# Shaping a minibinder against a CobE/GbiG domain

The starting design was an 83-residue minibinder that rested mainly on its third helix. Its target was a CobE/GbiG C-terminal domain-containing protein from Acetobacteraceae, of which the sequence below may be just one domain.

Target sequence: MIVGGLGCRLEASPEAMVEVVKQAIATWGLPHCFAVPPFRARHAAVQAVAQFFSLPVRTVDLLALASAQPRCLTHSERARITMGFGSIAEGCALAALGPQGRLLGARLAGEGVTCAFATRAGRVFSR

Starting binder sequence: MRTKEEIALEMLRDADKVAGSEALRKLAREVLEEAKRSDDLAEALHMGFFRLARAHPELQAYELVVSFDKNGNVVGARLVRKQ

This is the structural model for those sequences.
């Protein structure tokens, strides 16, 4: 199960978000769903991604997002100052999967948009 | 007609009823100022409540419900007890 975390500014364009997600899919494969903070669920860029790829969008609890921050690879100073989180896209992907979630890589960024994919490491590859 | 300040105060008064303390009120003033200067009120309200709930665990029994009009403008913010 792969989850695509999304972050964006209020003024972000739908086209920019679709483009960064295309890059993420080329890198990590098709996700099963997207994950966003609750205040972005109605954003046009998020809706456009969900429609373009025909995939559902989930919101994540902000406390879960905060708990995921130590597992994130990238941190934004602006997001940290504004929201207390350094990593929205990575954090949302991890929060949606719970404590066993692992990033497939550092976030990808576009104009006012970010995207990061995570997967559950619950399958024991050594067993 | 409601201002960002009036909407944020609605949420903050709910929080004060649940977890009122000097520490909460100090943090609530910071949340209020952030909401007043924000061009994204829904974001500011959700982040404000998150900061309050992280600092005051009594609030974690509640969720923030943001109300919108048909044009997508924020018109209200209330705390509702989780079931």
């Amino acid at each position: 199960m792969i989850v695509g975390g999304l972050g964006c500014r209020l003024e972000a364009s739908p086209e920019a978000m679709v483009e960064v997600v295309k890059q993420a899919i080329a890198t990590w494969g098709l996700p099963h769903c997207f994950a966003v903070p609750p205040f972005r669920a109605r954003h046009a860029a998020v809706q456009a991604v969900a429609q373009f790829f025909s995939l559902p969008v989930r919101t994540v609890d902000l406390l879960a997002l905060a708990s995921a921050q130590p597992r994130c690879l990238t941190h934004s100073e602006r997001a940290r100052i504004t929201m207390g989180f350094g990593s929205i896209a990575e954090g949302c992907a991890l929060a949606a999967l719970g404590p066993q979630g692992r990033l497939l890589g550092a976030r990808l960024a576009g104009e006012g948009v970010t995207c990061a994919f995570a997967t559950r490491a619950g399958r024991v590859f050594s067993r | 007609m409601r201002t960002k300040e009036e909407i944020a105060l609605e949420m903050l008064r709910d929080a004060d009823k649940v977890a009122g303390s000097e520490a909460l009120r100090k943090l609530a003033r910071e949340v209020l100022e952030e909401a007043k200067r924000s061009d994204d009120l829904a974001e500011a309200l959700h982040m404000g409540f998150f900061r309050l709930a992280r600092a005051h665990p009594e609030l974690q029994a509640y969720e923030l419900v943001v109300s919108f009009d048909k044009n997508g403008n924020v018109v209200g913010a209330r705390l509702v007890r989780k079931q």

Along helix 3, the binder's Glu43, His46 and Met47 gathered around the target's Phe39. His46 also met Pro38, and Met47 reached Met83 and Phe85. Farther along, binder Phe50 lay against target Leu62, Leu63, Ala66 and Phe85. The target's Arg40 formed salt bridges with Glu43 and with the binder's loop residue Asp40, which also touched target Leu10. Outside helix 3, binder Gln60 met target Leu63, and binder Phe68 met target Arg42.

All structures and effects on binding described here were computed, and none was measured. Each variant was compared with its parent, the best design up to that point. Substitutions always refer to the binder.

## Glu43→Gln, His46→Tyr and Met47→Phe

These three substitutions in helix 3 were together predicted to strengthen binding. Gln43 gave up the salt bridge to target Arg40, but kept Phe39 and gained Met83. Tyr46 covered target Pro38 and Phe39, as histidine had, while Phe47 added Leu62 to methionine's partners. Fuller coverage of this hydrophobic surface may have outweighed the lost charge pair, although no single substitution could be credited. The variant became the parent.

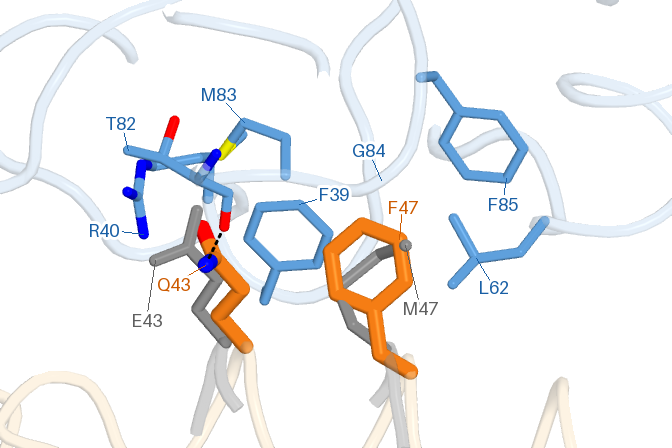
Met47→Phe and Glu43→Gln near target Phe39, Arg40, Leu62, Met83 and Phe85, with old side chains in gray, new ones in orange and target residues in blue. Here and below, any dashes link polar atoms that lie close in one sampled model; the text follows the consensus of the predictions, so the two can differ.

## Ala42→Asn and Phe50→Gln

This pair was predicted to weaken binding greatly, and the binder could no longer be placed reliably. Ala42 had touched target Phe39, and Phe50 had covered Leu62, Leu63, Ala66 and Phe85. Both substitutions put polar amides against nonpolar surfaces, which offer little to replace hydrogen bonds with water. The parent was kept.

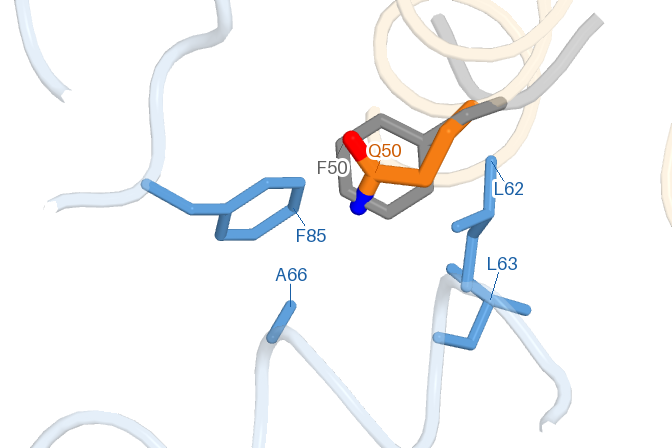
Phe50→Gln beside target Leu62, Leu63, Ala66 and Phe85.

## Asp40→His and Tyr46→Met

With these substitutions the binder was far less likely to bind, by the model, and its position became uncertain. Histidine lacked the negative charge that had paired Asp40 with target Arg40, and methionine lacked the ring that Tyr46 had laid against Pro38 and Phe39. Either loss could have been responsible, and neither change was retained.

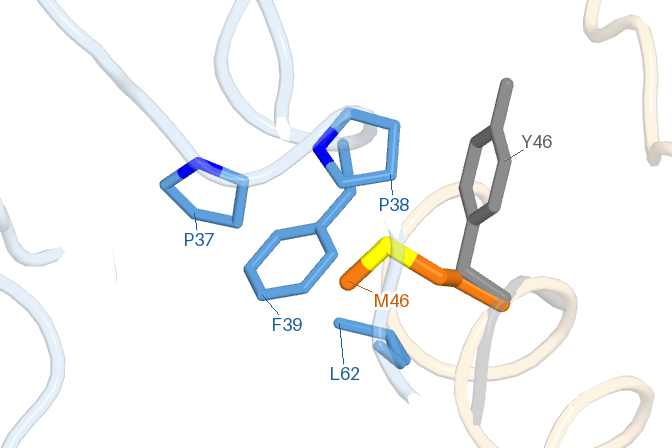
Tyr46→Met near target Pro37, Pro38, Phe39 and Leu62, with the variant laid onto the parent's pose.

## Asp40→Ala

Alanine at this loop position was computed to be strongly unfavorable, leaving no dependable model of the complex. Made alone, the substitution showed that Asp40 mattered in its own right. The likeliest reason was its salt bridge to target Arg40, though the shorter side chain may also have lost the contact with Leu10. Aspartate stayed.

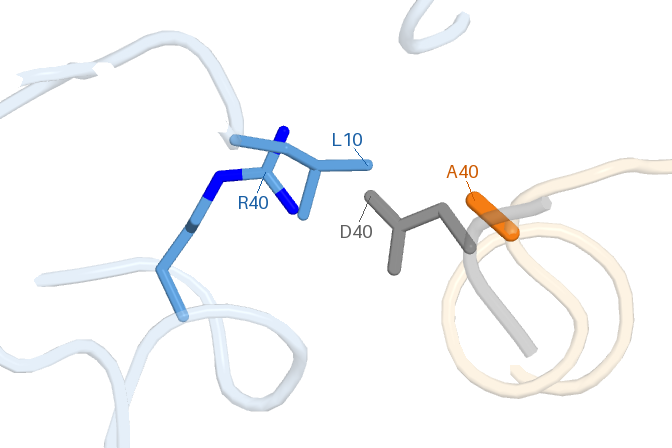
Asp40→Ala beside target Leu10 and Arg40.

## Gln43→Glu and Phe47→Val

Predicted binding was essentially unchanged by this pair. Glu43 restored the salt bridge to target Arg40 while still touching Phe39 and Met83. Val47, much smaller than phenylalanine, kept Met83 but lost Phe39, Leu62 and Phe85. An electrostatic gain may have offset the poorer hydrophobic coverage, or both effects may have been small. The parent remained in place.

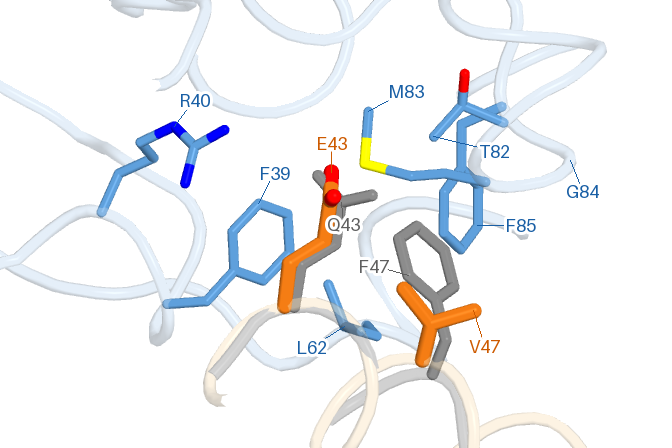
Gln43→Glu and Phe47→Val among target Phe39, Arg40, Leu62, Met83 and Phe85.

## Asp40→Gln and Arg54→Lys

This variant was predicted to bind much worse and had no well-defined binding mode. Glutamine can donate and accept hydrogen bonds, but cannot form a salt bridge with target Arg40. Lysine preserved the charge of Arg54, a helix 3 residue that had touched target Leu63. The alanine result made position 40 the stronger suspect, without clearing Lys54. Both were discarded.

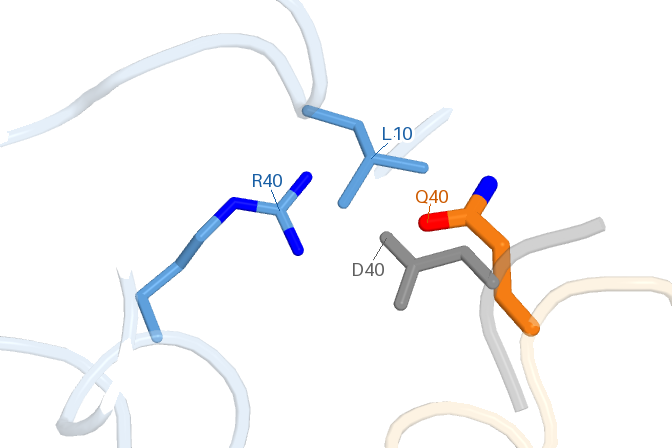
Asp40→Gln beside target Leu10 and Arg40.

## Asp39→Ile, Phe50→Val and Arg54→Phe

The combination was predicted to diminish binding sharply. In the binder's loop, Ile39 only grazed target Leu10, as aspartate had. Val50 kept target Leu62, Leu63 and Phe85 but fell short of Ala66, which Phe54 now touched in place of Leu63. Contact with Leu62 also passed from binder Phe47 to Tyr46. A ring one helical turn away apparently could not make up for the one removed from position 50, though the effects were not separated. The parent stood.

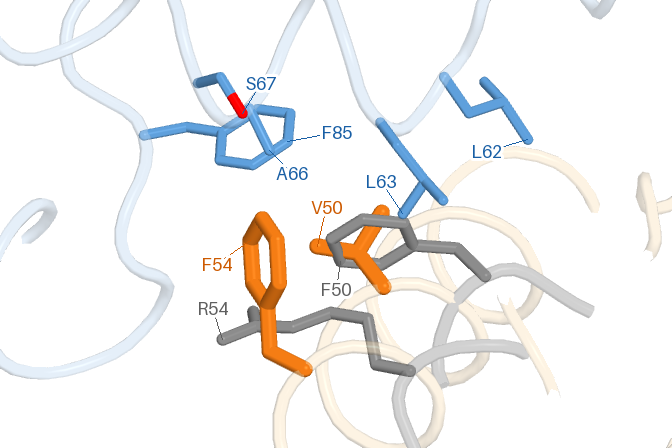
Phe50→Val and Arg54→Phe near target Leu62, Leu63, Ala66, Ser67 and Phe85.

## Gln43→Ile and Phe68→Met

Together these were computed to be highly unfavorable, and no trustworthy complex emerged. Gln43 had lain against target Phe39 and Met83, close to Arg40, where a branched, nonpolar side chain might fit poorly. Phe68, on the binder's first strand, had met target Arg42, and methionine offered no aromatic face to that arginine. The cause remained unresolved, and the variant was dropped.

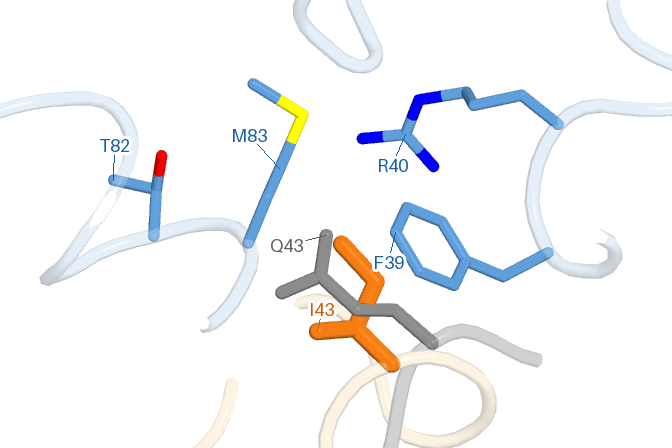
Gln43→Ile near target Phe39, Arg40, Thr82 and Met83.

## Phe47→Ile and Phe50→Tyr

This pair was predicted to boost binding substantially. Ile47 held target Met83 and Phe85 but gave up Phe39 and Leu62, and binder Ala42 drew back from Phe39. Tyr50 kept all of phenylalanine's partners: Leu62, Leu63, Ala66 and Phe85. The contacts alone did not explain the gain. Isoleucine may have let the helix settle more comfortably, or tyrosine's hydroxyl may have suited the edge of the patch. Both passed into the new parent.

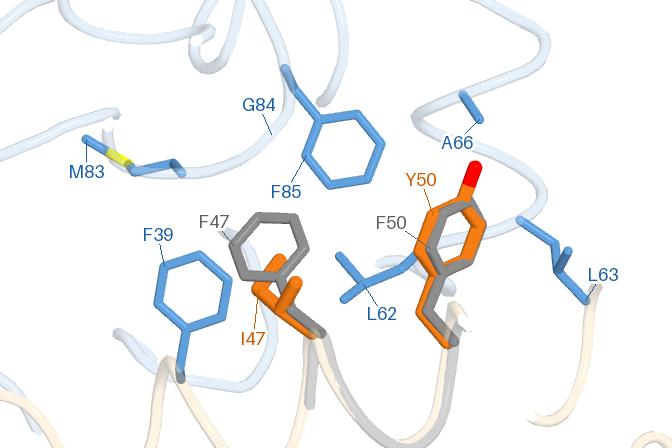
Phe50→Tyr and Phe47→Ile against target Phe39, Leu62, Leu63, Ala66, Met83 and Phe85.

## Tyr50→Glu and Phe68→Trp

The resulting variant was much less likely to bind, by the model. Glu50 still reached target Leu62, Leu63 and Phe85, but lost Ala66 and brought a charge onto a hydrophobic surface. Trp68 maintained the contact with target Arg42, and binder Ala42 regained Phe39. The cost of shielding a carboxylate from water was the most plausible explanation, although tryptophan may have contributed. Neither was carried forward.

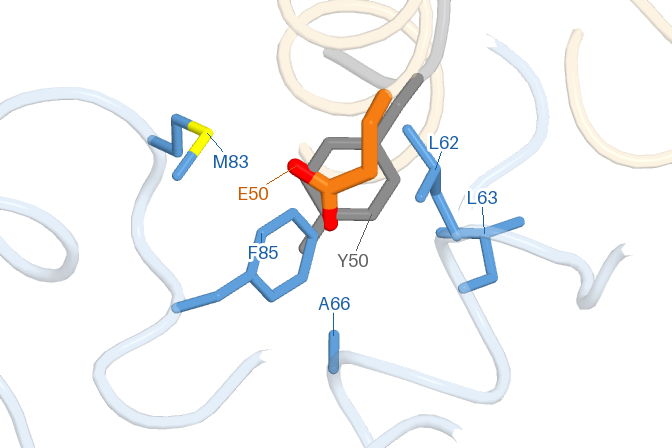
Tyr50→Glu near target Leu62, Leu63, Ala66, Met83 and Phe85.

## Ala42→Val

This single substitution in helix 3 was predicted to strengthen binding. In the parent, Ala42 only brushed target Phe39, whereas valine's additional methyl groups rested against it. The gain probably came from filling a small gap beside the ring without adding polarity. The variant became the parent, and in its model binder Gln43 also formed a hydrogen bond to target Arg40 and Ile47 again touched Phe39.

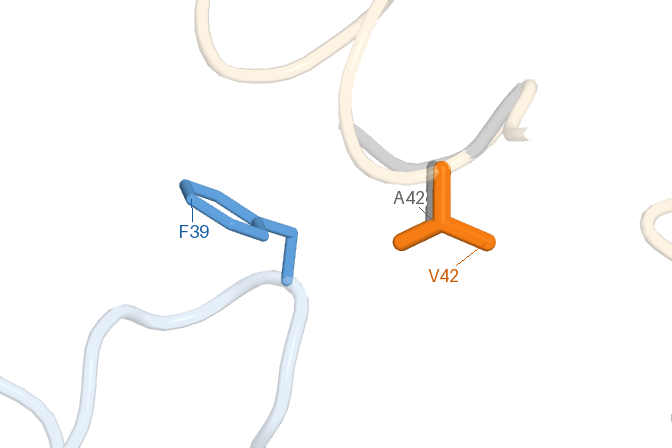
Ala42→Val beside target Phe39.

## Val42→Ile, Gln43→Tyr and Tyr50→Val

These substitutions were predicted to make binding far worse. Ile42 still met target Phe39, and Tyr43 kept Phe39 and Met83 but lost the hydrogen bond to Arg40. Val50 retained only Leu62, while Ile47 slipped off Phe39. New contacts appeared from binder Tyr46 to Leu62 and Ala53 to Leu63, with a salt bridge from Lys82 to target Asp61. These apparently did not repay the losses, of which the most extensive was at position 50. The parent was retained.

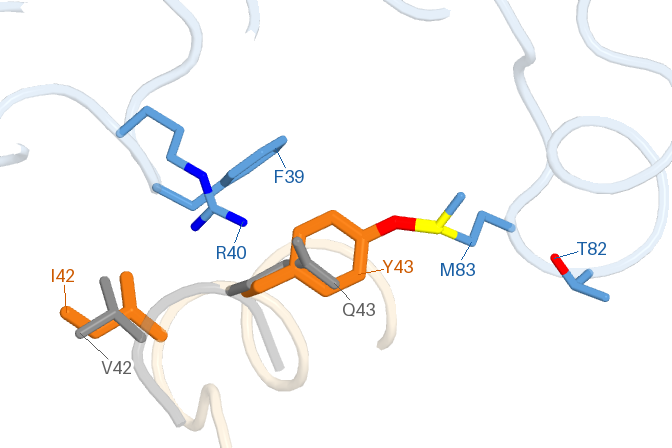
Gln43→Tyr and Val42→Ile near target Phe39, Arg40, Thr82 and Met83.

## Tyr46→Lys

Lysine here was predicted to weaken binding severely. Tyr46 had covered target Pro38 and Phe39, but Lys46 made no lasting contact with the target, and the binder adopted a different pose. A flexible, charged chain was presumably a poor match for those two rings. Because nothing else was substituted, the result suggested that Tyr46 helped set the binder's orientation, and it was kept.

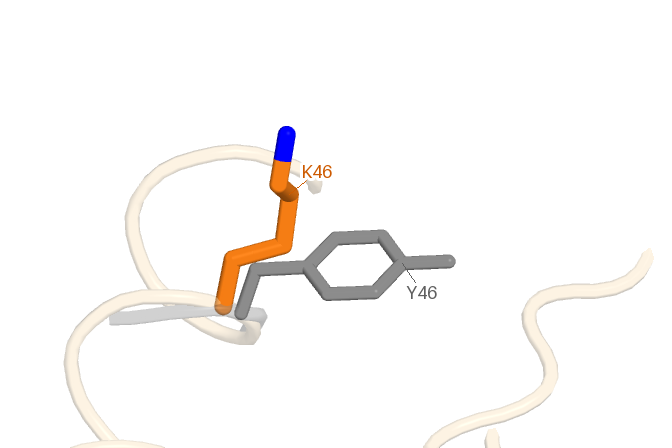
Tyr46→Lys, with the parent laid onto the new pose and no target residue close enough to be drawn.

## Val42→Leu, Tyr46→Trp and Tyr50→Glu

This set was computed to be markedly unfavorable. Leu42 maintained contact with target Phe39, and Trp46 added Leu62 to Pro38 and Phe39. Glu50 again lost Ala66 and lay against Leu62, Leu63 and Phe85. Its presence in both poorly performing variants strengthened the case against a charge there, but left the separate effects of leucine and tryptophan unknown. The parent did not change.

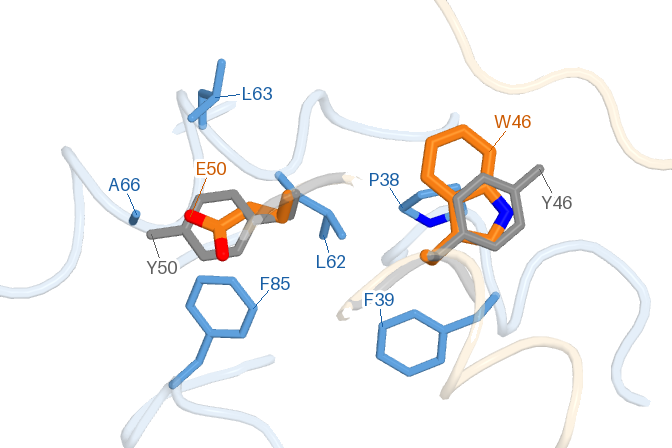
Tyr50→Glu and Tyr46→Trp near target Pro38, Phe39, Leu62, Leu63, Ala66 and Phe85.

## Tyr46→Met

On its own, methionine was predicted to diminish binding greatly, and the binder's placement became unreliable. Read with the lysine result, this suggested that hydrophobicity was not enough at position 46. Target Pro38 and Phe39 seemed to need a flat, rigid partner, as aromatic rings stack well with both proline and phenylalanine. Tyrosine stayed.

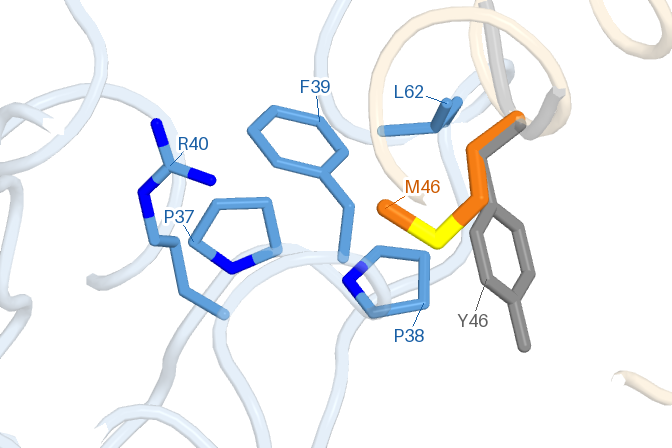
Tyr46→Met near target Pro38, Phe39, Arg40 and Leu62, with the variant laid onto the parent's pose.

## Gln43→Glu, Ile47→Val and Tyr50→Asn

This variant was predicted to bind far worse and yielded no credible complex. In the parent, Gln43 had hydrogen-bonded to target Arg40, and Ile47 had touched Phe39, Met83 and Phe85. Glu43 and Val47 had been tolerated together in an earlier background, so suspicion fell on Asn50, a short polar replacement for the ring covering Leu62, Leu63, Ala66 and Phe85. All three were set aside.

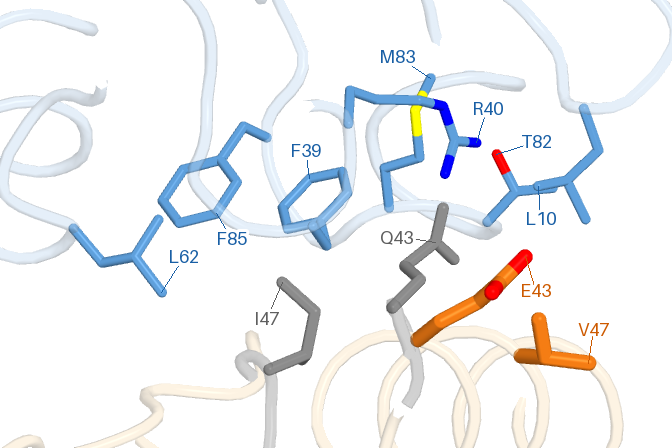
Gln43→Glu and Ile47→Val near target Phe39, Arg40, Leu62, Met83 and Phe85.

## Tyr50→Pro

Proline was computed to be very unfavorable, and the model could not settle the binder on the target. The substitution removed the aromatic ring from target Leu62, Leu63, Ala66 and Phe85. Proline also lacks the backbone amide hydrogen that a helix needs, so it may have distorted helix 3 and displaced neighboring contacts. It was rejected.

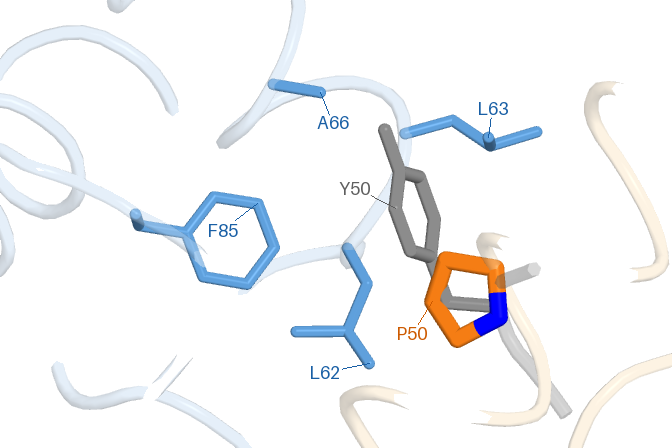
Tyr50→Pro beside target Leu62, Leu63, Ala66 and Phe85.

## Asp40→Glu and Phe68→Val

This pair was predicted to weaken binding considerably. Glu40 preserved both the salt bridge to target Arg40 and the contact with Leu10. Val68 still touched target Arg42, and binder Lys82 gained a salt bridge to Asp61, so the contacts gave no clear explanation. The longer acid may have had poorer geometry, or valine may have covered the arginine less well than a ring. The parent was kept.

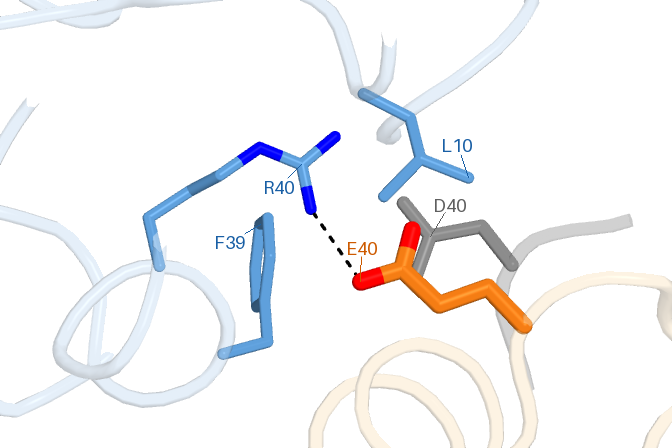
Asp40→Glu near target Leu10, Phe39 and Arg40.

## The resulting design

The best design overall was the variant that introduced Val42. It differed from the start by Ala42→Val, Glu43→Gln, His46→Tyr, Met47→Ile and Phe50→Tyr, all in helix 3. It was predicted to bind far better than the starting design, and its interface was modelled with confidence.

Final binder sequence: MRTKEEIALEMLRDADKVAGSEALRKLAREVLEEAKRSDDLVQALYIGFYRLARAHPELQAYELVVSFDKNGNVVGARLVRKQ

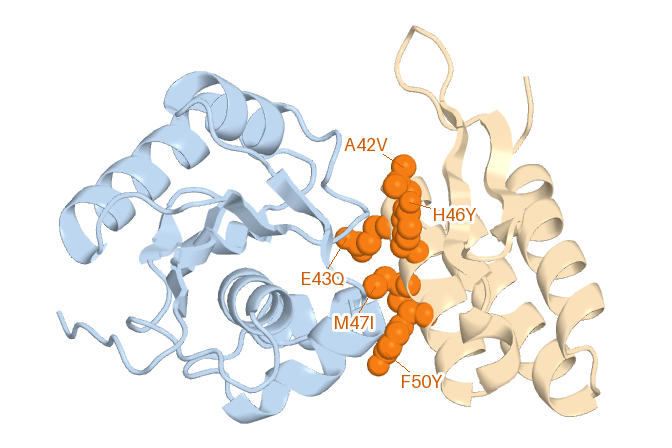
The whole final complex, with the target in pale blue, the binder in pale orange and side chains that differ from the start as orange spheres.

## What the target wants from a binder

The predictions favored an intact helix presenting two aromatic rings. Binder Tyr46 covered target Pro38 and Phe39, and neither lysine nor methionine could replace it. Tyr50 covered target Leu62, Leu63, Ala66 and Phe85. Every variant with a nonaromatic residue at position 50 fared much worse, although only proline was tested alone.

Around these rings, the predictions favored moderately sized hydrophobic side chains: valine at 42 against target Phe39, and isoleucine at 47, which arrived with Tyr50, against Phe39, Met83 and Phe85. Near target Arg40 they favored aspartate at binder position 40 and accepted glutamine or glutamate at 43. Binder Phe68 against target Arg42 seemed worth keeping, though it was never changed alone, and Gln60 against Leu63 went untested.

The changes to avoid, by these predictions, were removing the charge of Asp40, giving up either ring, placing amides or charges on the leucine-rich patch, and putting proline in helix 3.